The starting design was a nanobody (VHH) set against a DUF6966 domain-containing protein from Alphaproteobacteria, of which the sequence here may be a single domain. All structures were modelled and all outcomes came from computed interface scores, with nothing measured by experiment.

Target sequence: MLHPDVAELLEALRGLERLLFEQGINTWAARLKQAADNIEKSDAYGLQQFLSMFGGMGSLNDLILSQDGKLPIEENEQLNSLRSKAWSLANNLRREIL

Starting design: ELQLVESGGGLVQAGGSLTVSCAASGRTGLISQMGWSRQAPGKERELVAVIQRSGQATYADTVKGRFTISRDNAKNTLYLQMNSLKPEDTAMYYCAAWGKGAGRRSYWGQGTQVTVSG

Structure prediction before any mutation:
Amino acid sequence: MLHPDVAELLEALRGLERLLFEQGINTWAARLKQAADNIEKSDAYGLQQFLSMFGGMGSLNDLILSQDGKLPIEENEQLNSLRSKAWSLANNLRREIL
Amino acid sequence: ELQLVESGGGLVQAGGSLTVSCAASGRTGLISQMGWSRQAPGKERELVAVIQRSGQATYADTVKGRFTISRDNAKNTLYLQMNSLKPEDTAMYYCAAWGKGAGRRSYWGQGTQVTVSG
């Protein structure tokens, strides 16, 4: 049985995965899928996997979507929103479990 | 909370140059990315440039080679140097900031008007 916050985190991670796959950023999408799959199975390692993506230059947090010479506002706002929501939920859950 | 205030807009002749600035105040420590968008009358808002905390910049093709985005992390100030201005660059220019972590992560300023006359 998934805690509501875990379910909300999964929704955000699946949204991020889908967005990044649609933008052709397949390596990040695959990493997000793996972390989400682990979280869905109640494996707390999934939280660690996801939070590790936020370190340093070239991290998930540094990502900007660019397509066909444009910086799509809607997709970058969606990325920012989902990334921030997922981080917040994952960080809170980590503190509660650990 | 984070506050963004743009300045430096004005009237400039085609072919001319202008720099707009954005001062960030408040919870600036959470900012990782900053950027500029613009909206011309009757047009949709478009994002023209984004800069990372590291200084790495990304530009829309419509401004690449003419505009330079920069940031002064010590002053929490964002700049857009606009060269070779064209009448189609006429727009309200908005500063944006994005961050990592909890809470709302997208902020926009109230804008500064740039008008390019031919």

Residues are numbered sequentially along each chain, not by an antibody scheme. The binder lay across helices and loops of the target, using its framework as well as its CDRs. Q33 in CDR1 hydrogen-bonded to the backbone of target N61 and D62, and Q52 in CDR2 to that of D62, while binder Q33 and V50 rested against target I64. Framework R45 and L47, with T58 of CDR2, covered target L71 and I73, and framework D61 made a backbone-to-backbone hydrogen bond with target G69. In CDR3, W98 leaned on target N80, the G101 backbone bonded to target S84, and S106 bonded to target E77.

## Variant 1: A102P

A102P, in CDR3, scored about level with the starting design, which remained the running best. Alanine had only grazed target S84, W87 and S88, whereas proline settled against S88. Proline also restricts the backbone, but neither that nor the closer contact brought a clear benefit.

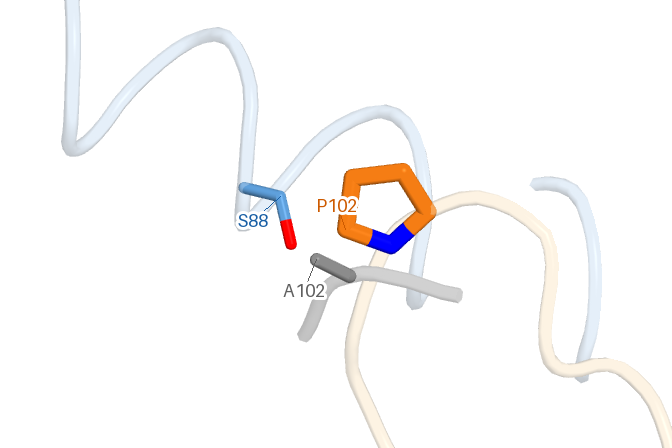
A102P beside target S88, with the old binder laid onto the new pose; in close-ups the old side chain is gray, the new one orange and the target's residues blue. Each close-up shows one of several predicted models, with close polar atoms joined by dashes; the text counts only contacts that most of the models share.

## Variant 2: R105S

The CDR3 mutation R105S scored above the starting design and became the running best. Arginine had found no lasting contact, while serine sat against target S81, and binder K100 now reached target W87. A short side chain probably let this part of the loop lie closer to the helix.

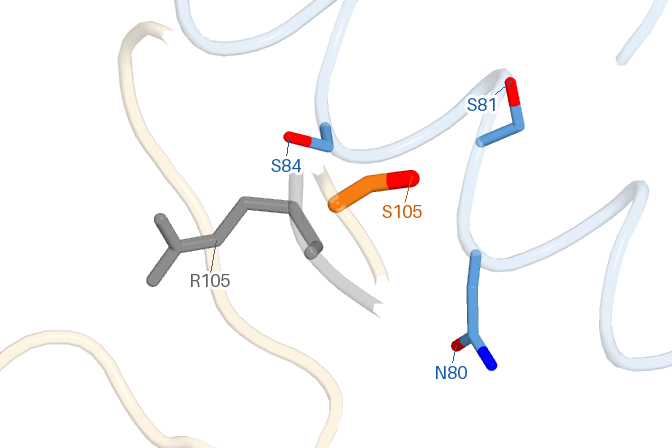
R105S with target N80, S81 and S84.

## Variant 3: V50R, T58K, G101H, A102L

Combining V50R and T58K in CDR2 with G101H and A102L in CDR3 scored far below the running best. The binder could not be placed with confidence, so its new contacts were unknown. Previously V50 had rested on target I64 and the G101 backbone had bonded to target S84, with T58 and A102 only brushing the surface. Every replacement was larger, and those in CDR2 brought charge toward a hydrophobic patch. Either feature may have hurt.

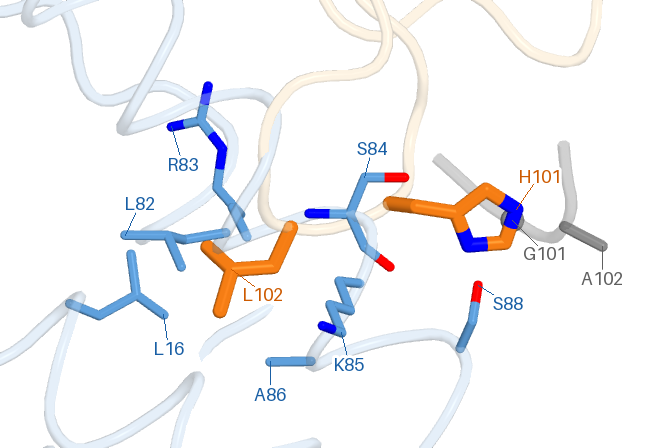
A102L and G101H, with the variant laid onto the earlier design's pose, near target residues including R83, S84, K85 and S88.

## Variant 4: G99P, K100L

With G99P and K100L in CDR3, the design scored above the running best, and both were carried forward. Proline, like glycine, hardly met target S84. Leucine kept lysine's contact with target W87 and added F54 and S84, suggesting that a branched hydrocarbon suited this aromatic patch better than a charged chain. Hydrogen bonds also appeared from binder S54 to target D62 and from binder W98 to target E77. Neither mutation was made alone, so the gain belonged to the pair.

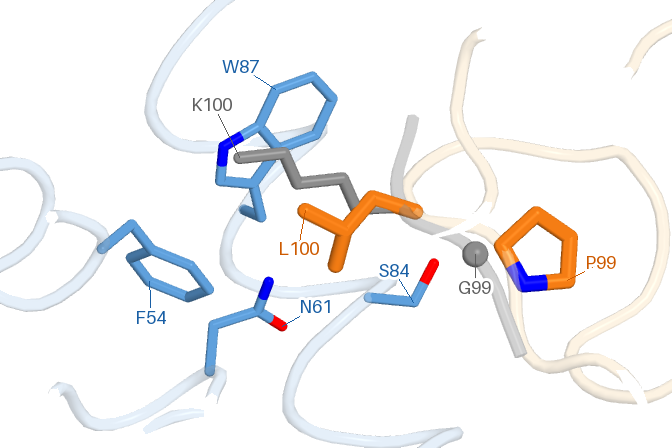
K100L and G99P with target F54, N61, S84 and W87.

## Variant 5: R53W, P99A, L100K, S105K

R53W in CDR2, together with P99A, L100K and S105K in CDR3, scored far below the running best. Position 53 had no stable contact before or after, and position 99 stayed marginal. Lysine at 100 gave up leucine's packing on target F54, S84 and W87, merely skimming N61. K105 left target S81, and binder W98 lost its bond to target E77. The lysines plausibly undid the earlier gains by returning long, charged chains to these sites.

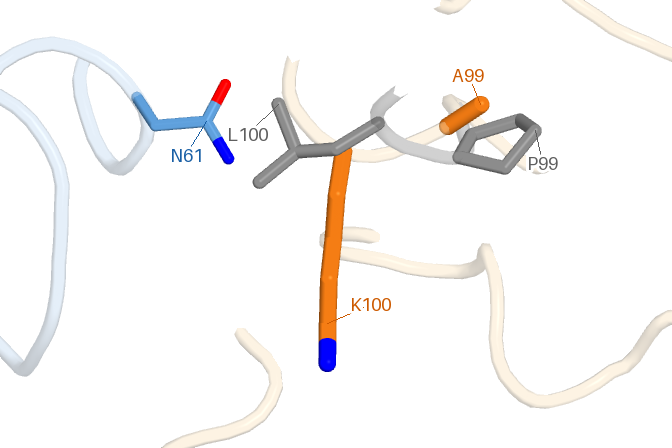
L100K and P99A near target N61, with the old binder laid onto the new pose.

## Variant 6: G101A

On its own, G101A in CDR3 scored below the running best. Its backbone bond to target S84 survived, but the neighboring L100 came away from that serine, and binder S54 lost its bond to target D62. Even a methyl group seemed enough to shift the fit, perhaps because the loop needed glycine's small size or backbone freedom.

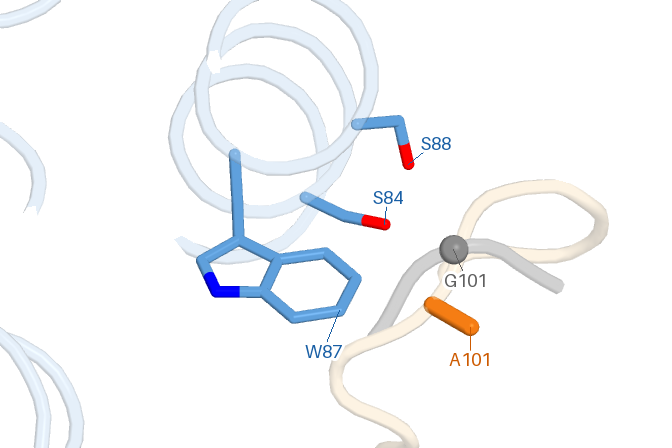
G101A with target S84, W87 and S88.

## Variant 7: S54N, G101N, A102W, S106G

This variant joined S54N in CDR2 to G101N, A102W and S106G in CDR3, and it scored far below the running best. Binder S54, G101 and S106 had been hydrogen-bonded to target D62, S84 and E77 respectively, but no reliable placement emerged to show what replaced those bonds. Removing the hydroxyl at 106 and adding bulk at 101 and 102 were both possible causes.

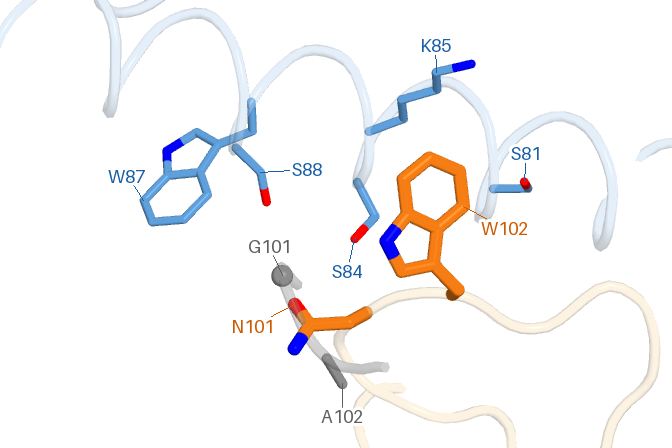
G101N and A102W with target S81, S84, K85, W87 and S88.

## Variant 8: S105G

Trimming CDR3 with S105G put the score below the running best. Serine's packing against target S81 dwindled to a glancing contact with N80 and S81, and a new bond from binder Q33 to target N80 did not make up for the change. Taken with R105S, this suggested that a small side chain served better here than either a long one or none.

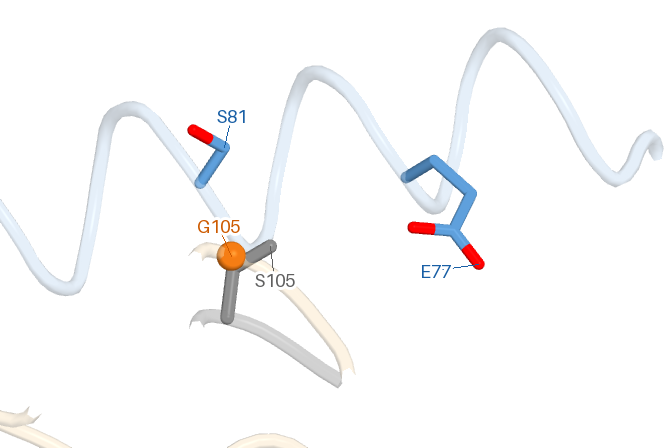
S105G with target E77 and S81.

## Variant 9: T58V, W98Q

The pairing of T58V in CDR2 and W98Q in CDR3 scored far below the running best. Valine kept threonine's contact with target I64 and added L71. Glutamine still lay on target N80 but lacked tryptophan's hydrogen bond to E77. CDR3 also appeared to shift, as the backbones of A102 and G103 bonded to target S84 while L100 lost touch with it. The contacts pointed to the missing tryptophan as the likelier cause, without isolating it.

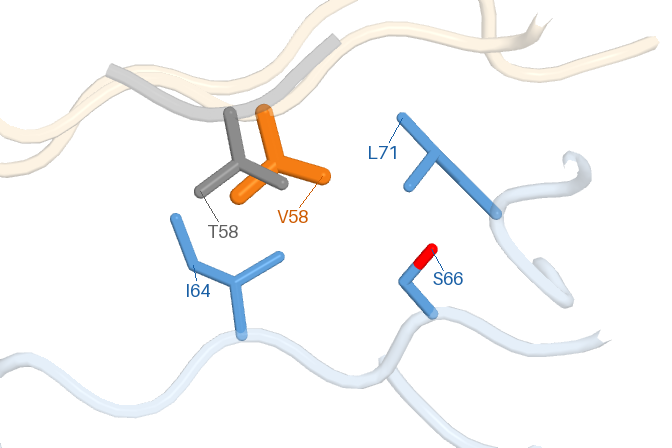
T58V with target I64, S66 and L71.

## Variant 10: Q52T

Q52T, in CDR2, scored above the running best and was kept. Glutamine had rested on target D62 and bonded to its backbone. Threonine bonded to the D62 side chain and packed against both D62 and I64. Its hydroxyl and methyl groups probably matched a spot where an acidic residue lay beside a hydrophobic one.

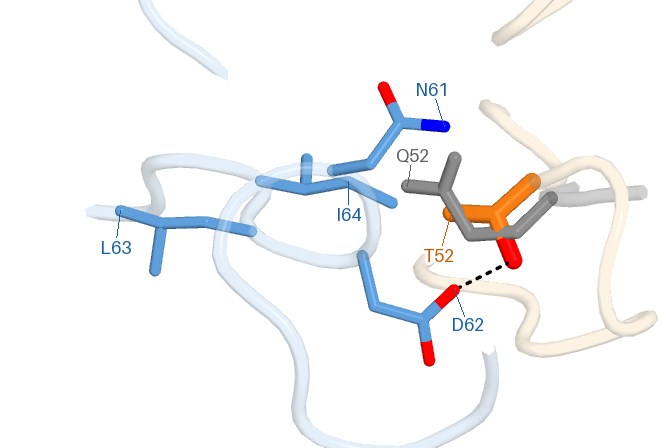
Q52T with target N61, D62, L63 and I64.

## Variant 11: S32D, Y59K, L100V, G101D

S32D in CDR1, Y59K in CDR2, and L100V and G101D in CDR3 together scored far below the running best. Aspartate at 32 lost serine's hydrogen bond to target N61, and valine at 100 held target W87 but not F54 or S84. Position 59 still only grazed target L71, and D101 retained the backbone bond to target S84. The lost contacts probably contributed, as may the cost of bringing new charges to the interface.

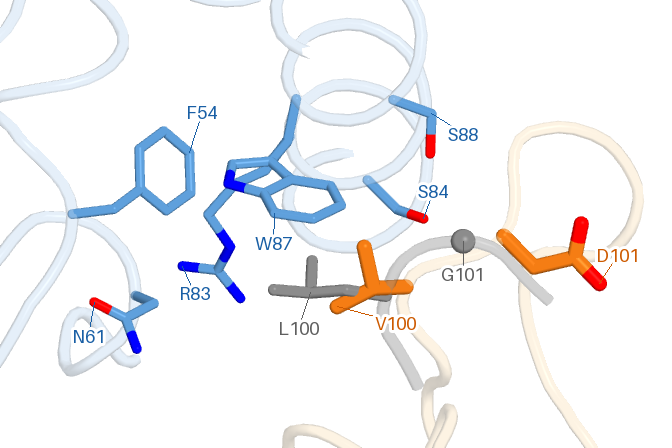
L100V and G101D with target F54, N61, R83, S84, W87 and S88.

## Variant 12: Q33F, Q56Y, W98T, S105Y

A design carrying Q33F in CDR1, Q56Y in CDR2, and W98T and S105Y in CDR3 scored far below the running best. F33 packed on target N80 but could not make glutamine's bonds to the N61 and L63 backbone. Y56 traded a bond to the backbone of target D62 for contact with M57, T98 lost the bond to target E77, and Y105 stayed on target S81. Binder S32 and L100 also let go of target N61 and F54 respectively. Aromatic packing apparently did not repay the lost hydrogen bonds.

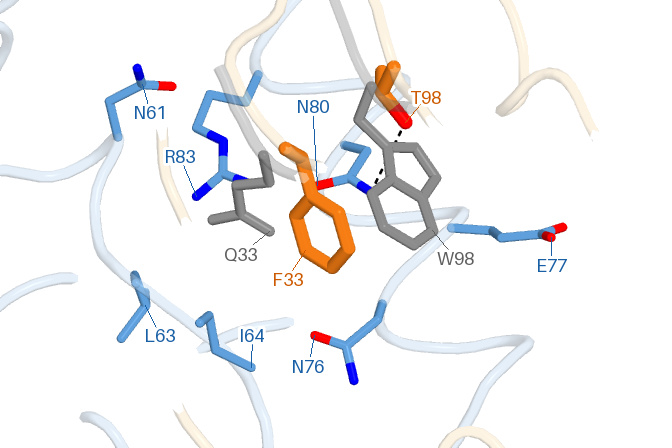
Q33F and W98T with target N61, L63, I64, N76, E77, N80 and R83.

## Variant 13: S32N, P99T

S32N in CDR1 and P99T in CDR3 lifted the score above the running best, and both were retained. Asparagine kept a bond to the side chain of target N61 and added one to its backbone, as an amide can by both donating and accepting. T99 made a backbone hydrogen bond to target S84, which proline had scarcely reached. Binder Q56 gained target M57 and L100 gained target R83, although S105 left target S81. The added bonds offered a likely explanation for the pair's gain.

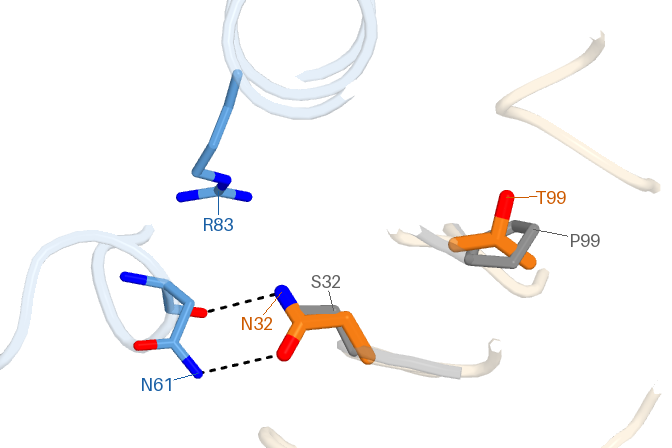
S32N and P99T with target N61 and R83.

## Variant 14: L100Y, A102H

The CDR3 mutations L100Y and A102H scored below the running best. Tyrosine bonded to target N61 and stayed on W87, but surrendered leucine's contacts with F54, R83 and S84. Histidine bonded to target N92 in place of alanine's backbone bond to S88. Binder N32 also lost its bond to the target N61 backbone, and Q56 its contact with target M57. The new polar contacts seemed to come at the expense of a close fit.

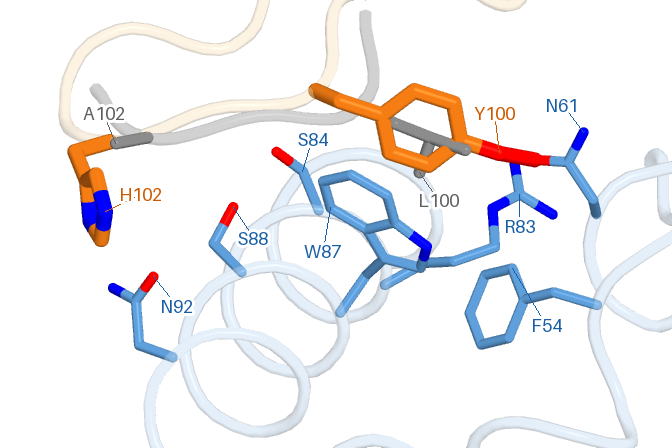
L100Y and A102H with target F54, N61, R83, S84, W87, S88 and N92.

## Variant 15: L100D

Placing an acid in CDR3 with L100D gave a score below the running best. Where leucine had nestled among target F54, R83, S84 and W87, aspartate only brushed S84 and formed no salt bridge with R83. Binder N32, Q56 and S106 lost contacts too, with the target's N61 backbone, M57 and E77 respectively. A short, charged group was probably a poor match for the aromatic patch.

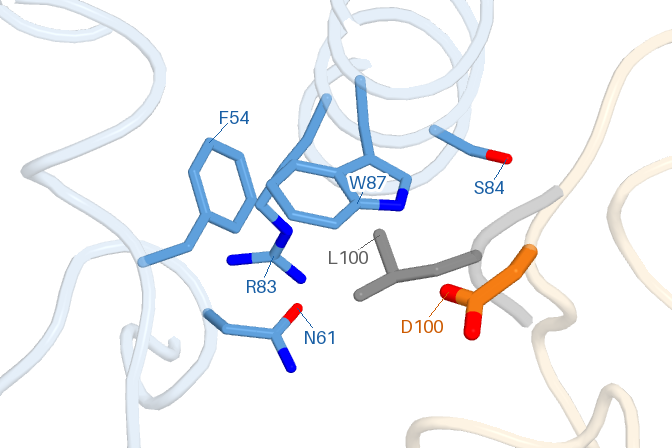
L100D with target F54, N61, R83, S84 and W87.

## Variant 16: L100V

Tried alone, L100V scored below the running best. Valine stayed against target W87 but no longer met F54, R83 or S84. Since it is also hydrophobic but a carbon shorter, the result suggested that this CDR3 position needed leucine's reach and shape as well as its nonpolar character.

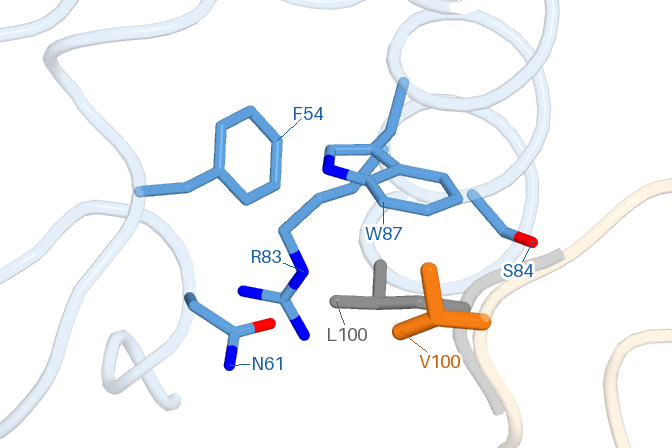
L100V with target F54, N61, R83, S84 and W87.

## Variant 17: G29S, Q56R, T58V, A102P

G29S in CDR1, Q56R and T58V in CDR2, and A102P in CDR3 scored above the running best, and all were carried forward. Arginine exchanged glutamine's contact with target M57 for a salt bridge to D62 and a bond to its backbone, while binder S54 took up the M57 contact. Valine spanned target I64 and L71, where threonine had touched only L71. S29 made no lasting contact, and P102 lost alanine's backbone bond to target S88. The CDR2 mutations thus looked the likeliest contributors, though neither was tested alone.

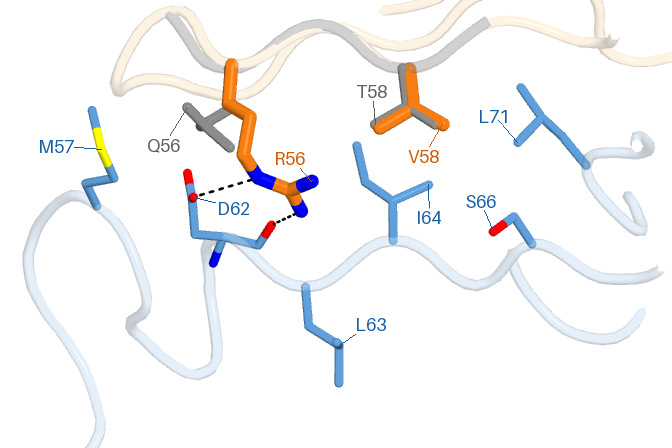
Q56R and T58V with target M57, D62, L63, I64, S66 and L71.

## Variant 18: N32Y, S54T, R56V, V58Y

With N32Y in CDR1 and S54T, R56V and V58Y in CDR2, the design scored below the running best. Y32 bonded to target N80 and R83 instead of N61. T54 kept its bond to target D62 but moved from M57 to G56, and Y58 still covered target I64 and L71. V56 lay on target M57, giving up the salt bridge, and binder T52 lost its bond to target D62 and its packing on I64. Weaker bonding around target N61 and D62 probably outweighed the additions.

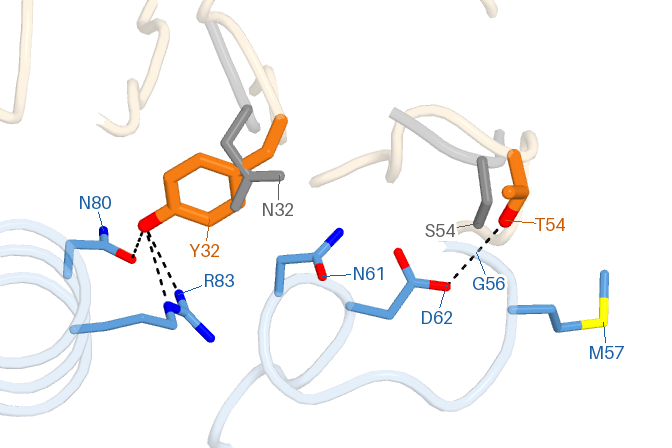
N32Y and S54T with target G56, M57, N61, D62, N80 and R83.

## The best design and what the target wants

Variant 17 was the best overall, scoring far above the starting design with a confidently predicted interface. It differed from the start by G29S, S32N, Q52T, Q56R, T58V, G99T, K100L, A102P and R105S.

Final design: ELQLVESGGGLVQAGGSLTVSCAASGRTSLINQMGWSRQAPGKERELVAVITRSGRAVYADTVKGRFTISRDNAKNTLYLQMNSLKPEDTAMYYCAAWTLGPGRSSYWGQGTQVTVSG

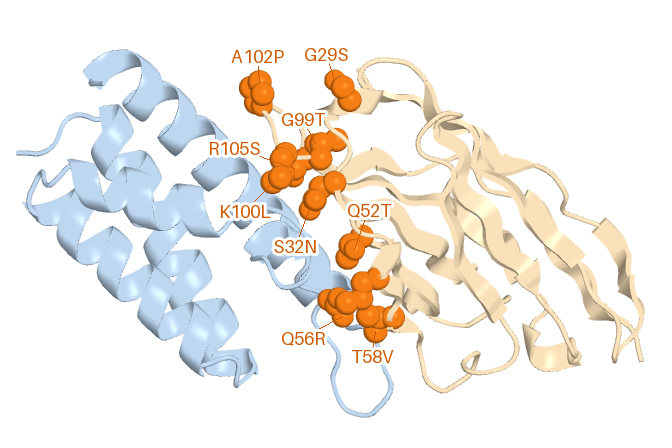
The whole final complex, with the target pale blue, the binder pale orange and the side chains that differ from the start as orange spheres.

The predictions favor polar partners around target N61 and D62. Amides at binder 32 and 33 bonded to N61 and the nearby backbone, while small hydroxyl side chains at 52 and 54 and arginine at 56 engaged D62. Next to these, target I64, L71 and I73 were covered by the nonpolar binder residues L47, V50 and V58, along with R45. The framework contacts, including binder D61 with target G69, were never tested by mutation.

Along the target's helical face, the predictions favor leucine at binder 100 against target F54, R83, S84 and W87, glycine at 101, and a small side chain such as serine at 105. Single mutations supported each of these choices. The backbones of T99 and G101 bonded to target S84, and position 102 accepted alanine or proline. Binder W98, S106 and W108 all bonded to target E77, though the case for keeping W98 and S106 rested on combined mutations and W108 was never varied.

The predictions disfavor a shorter or charged residue at 100, any of the side chains tried at 101, and a long basic residue or glycine at 105. Less certainly, because the mutations came in groups, they also argue against bulk at 102, charge facing target I64 and L71, and trading the hydrogen bonds to target N61, D62 and E77 for packing alone.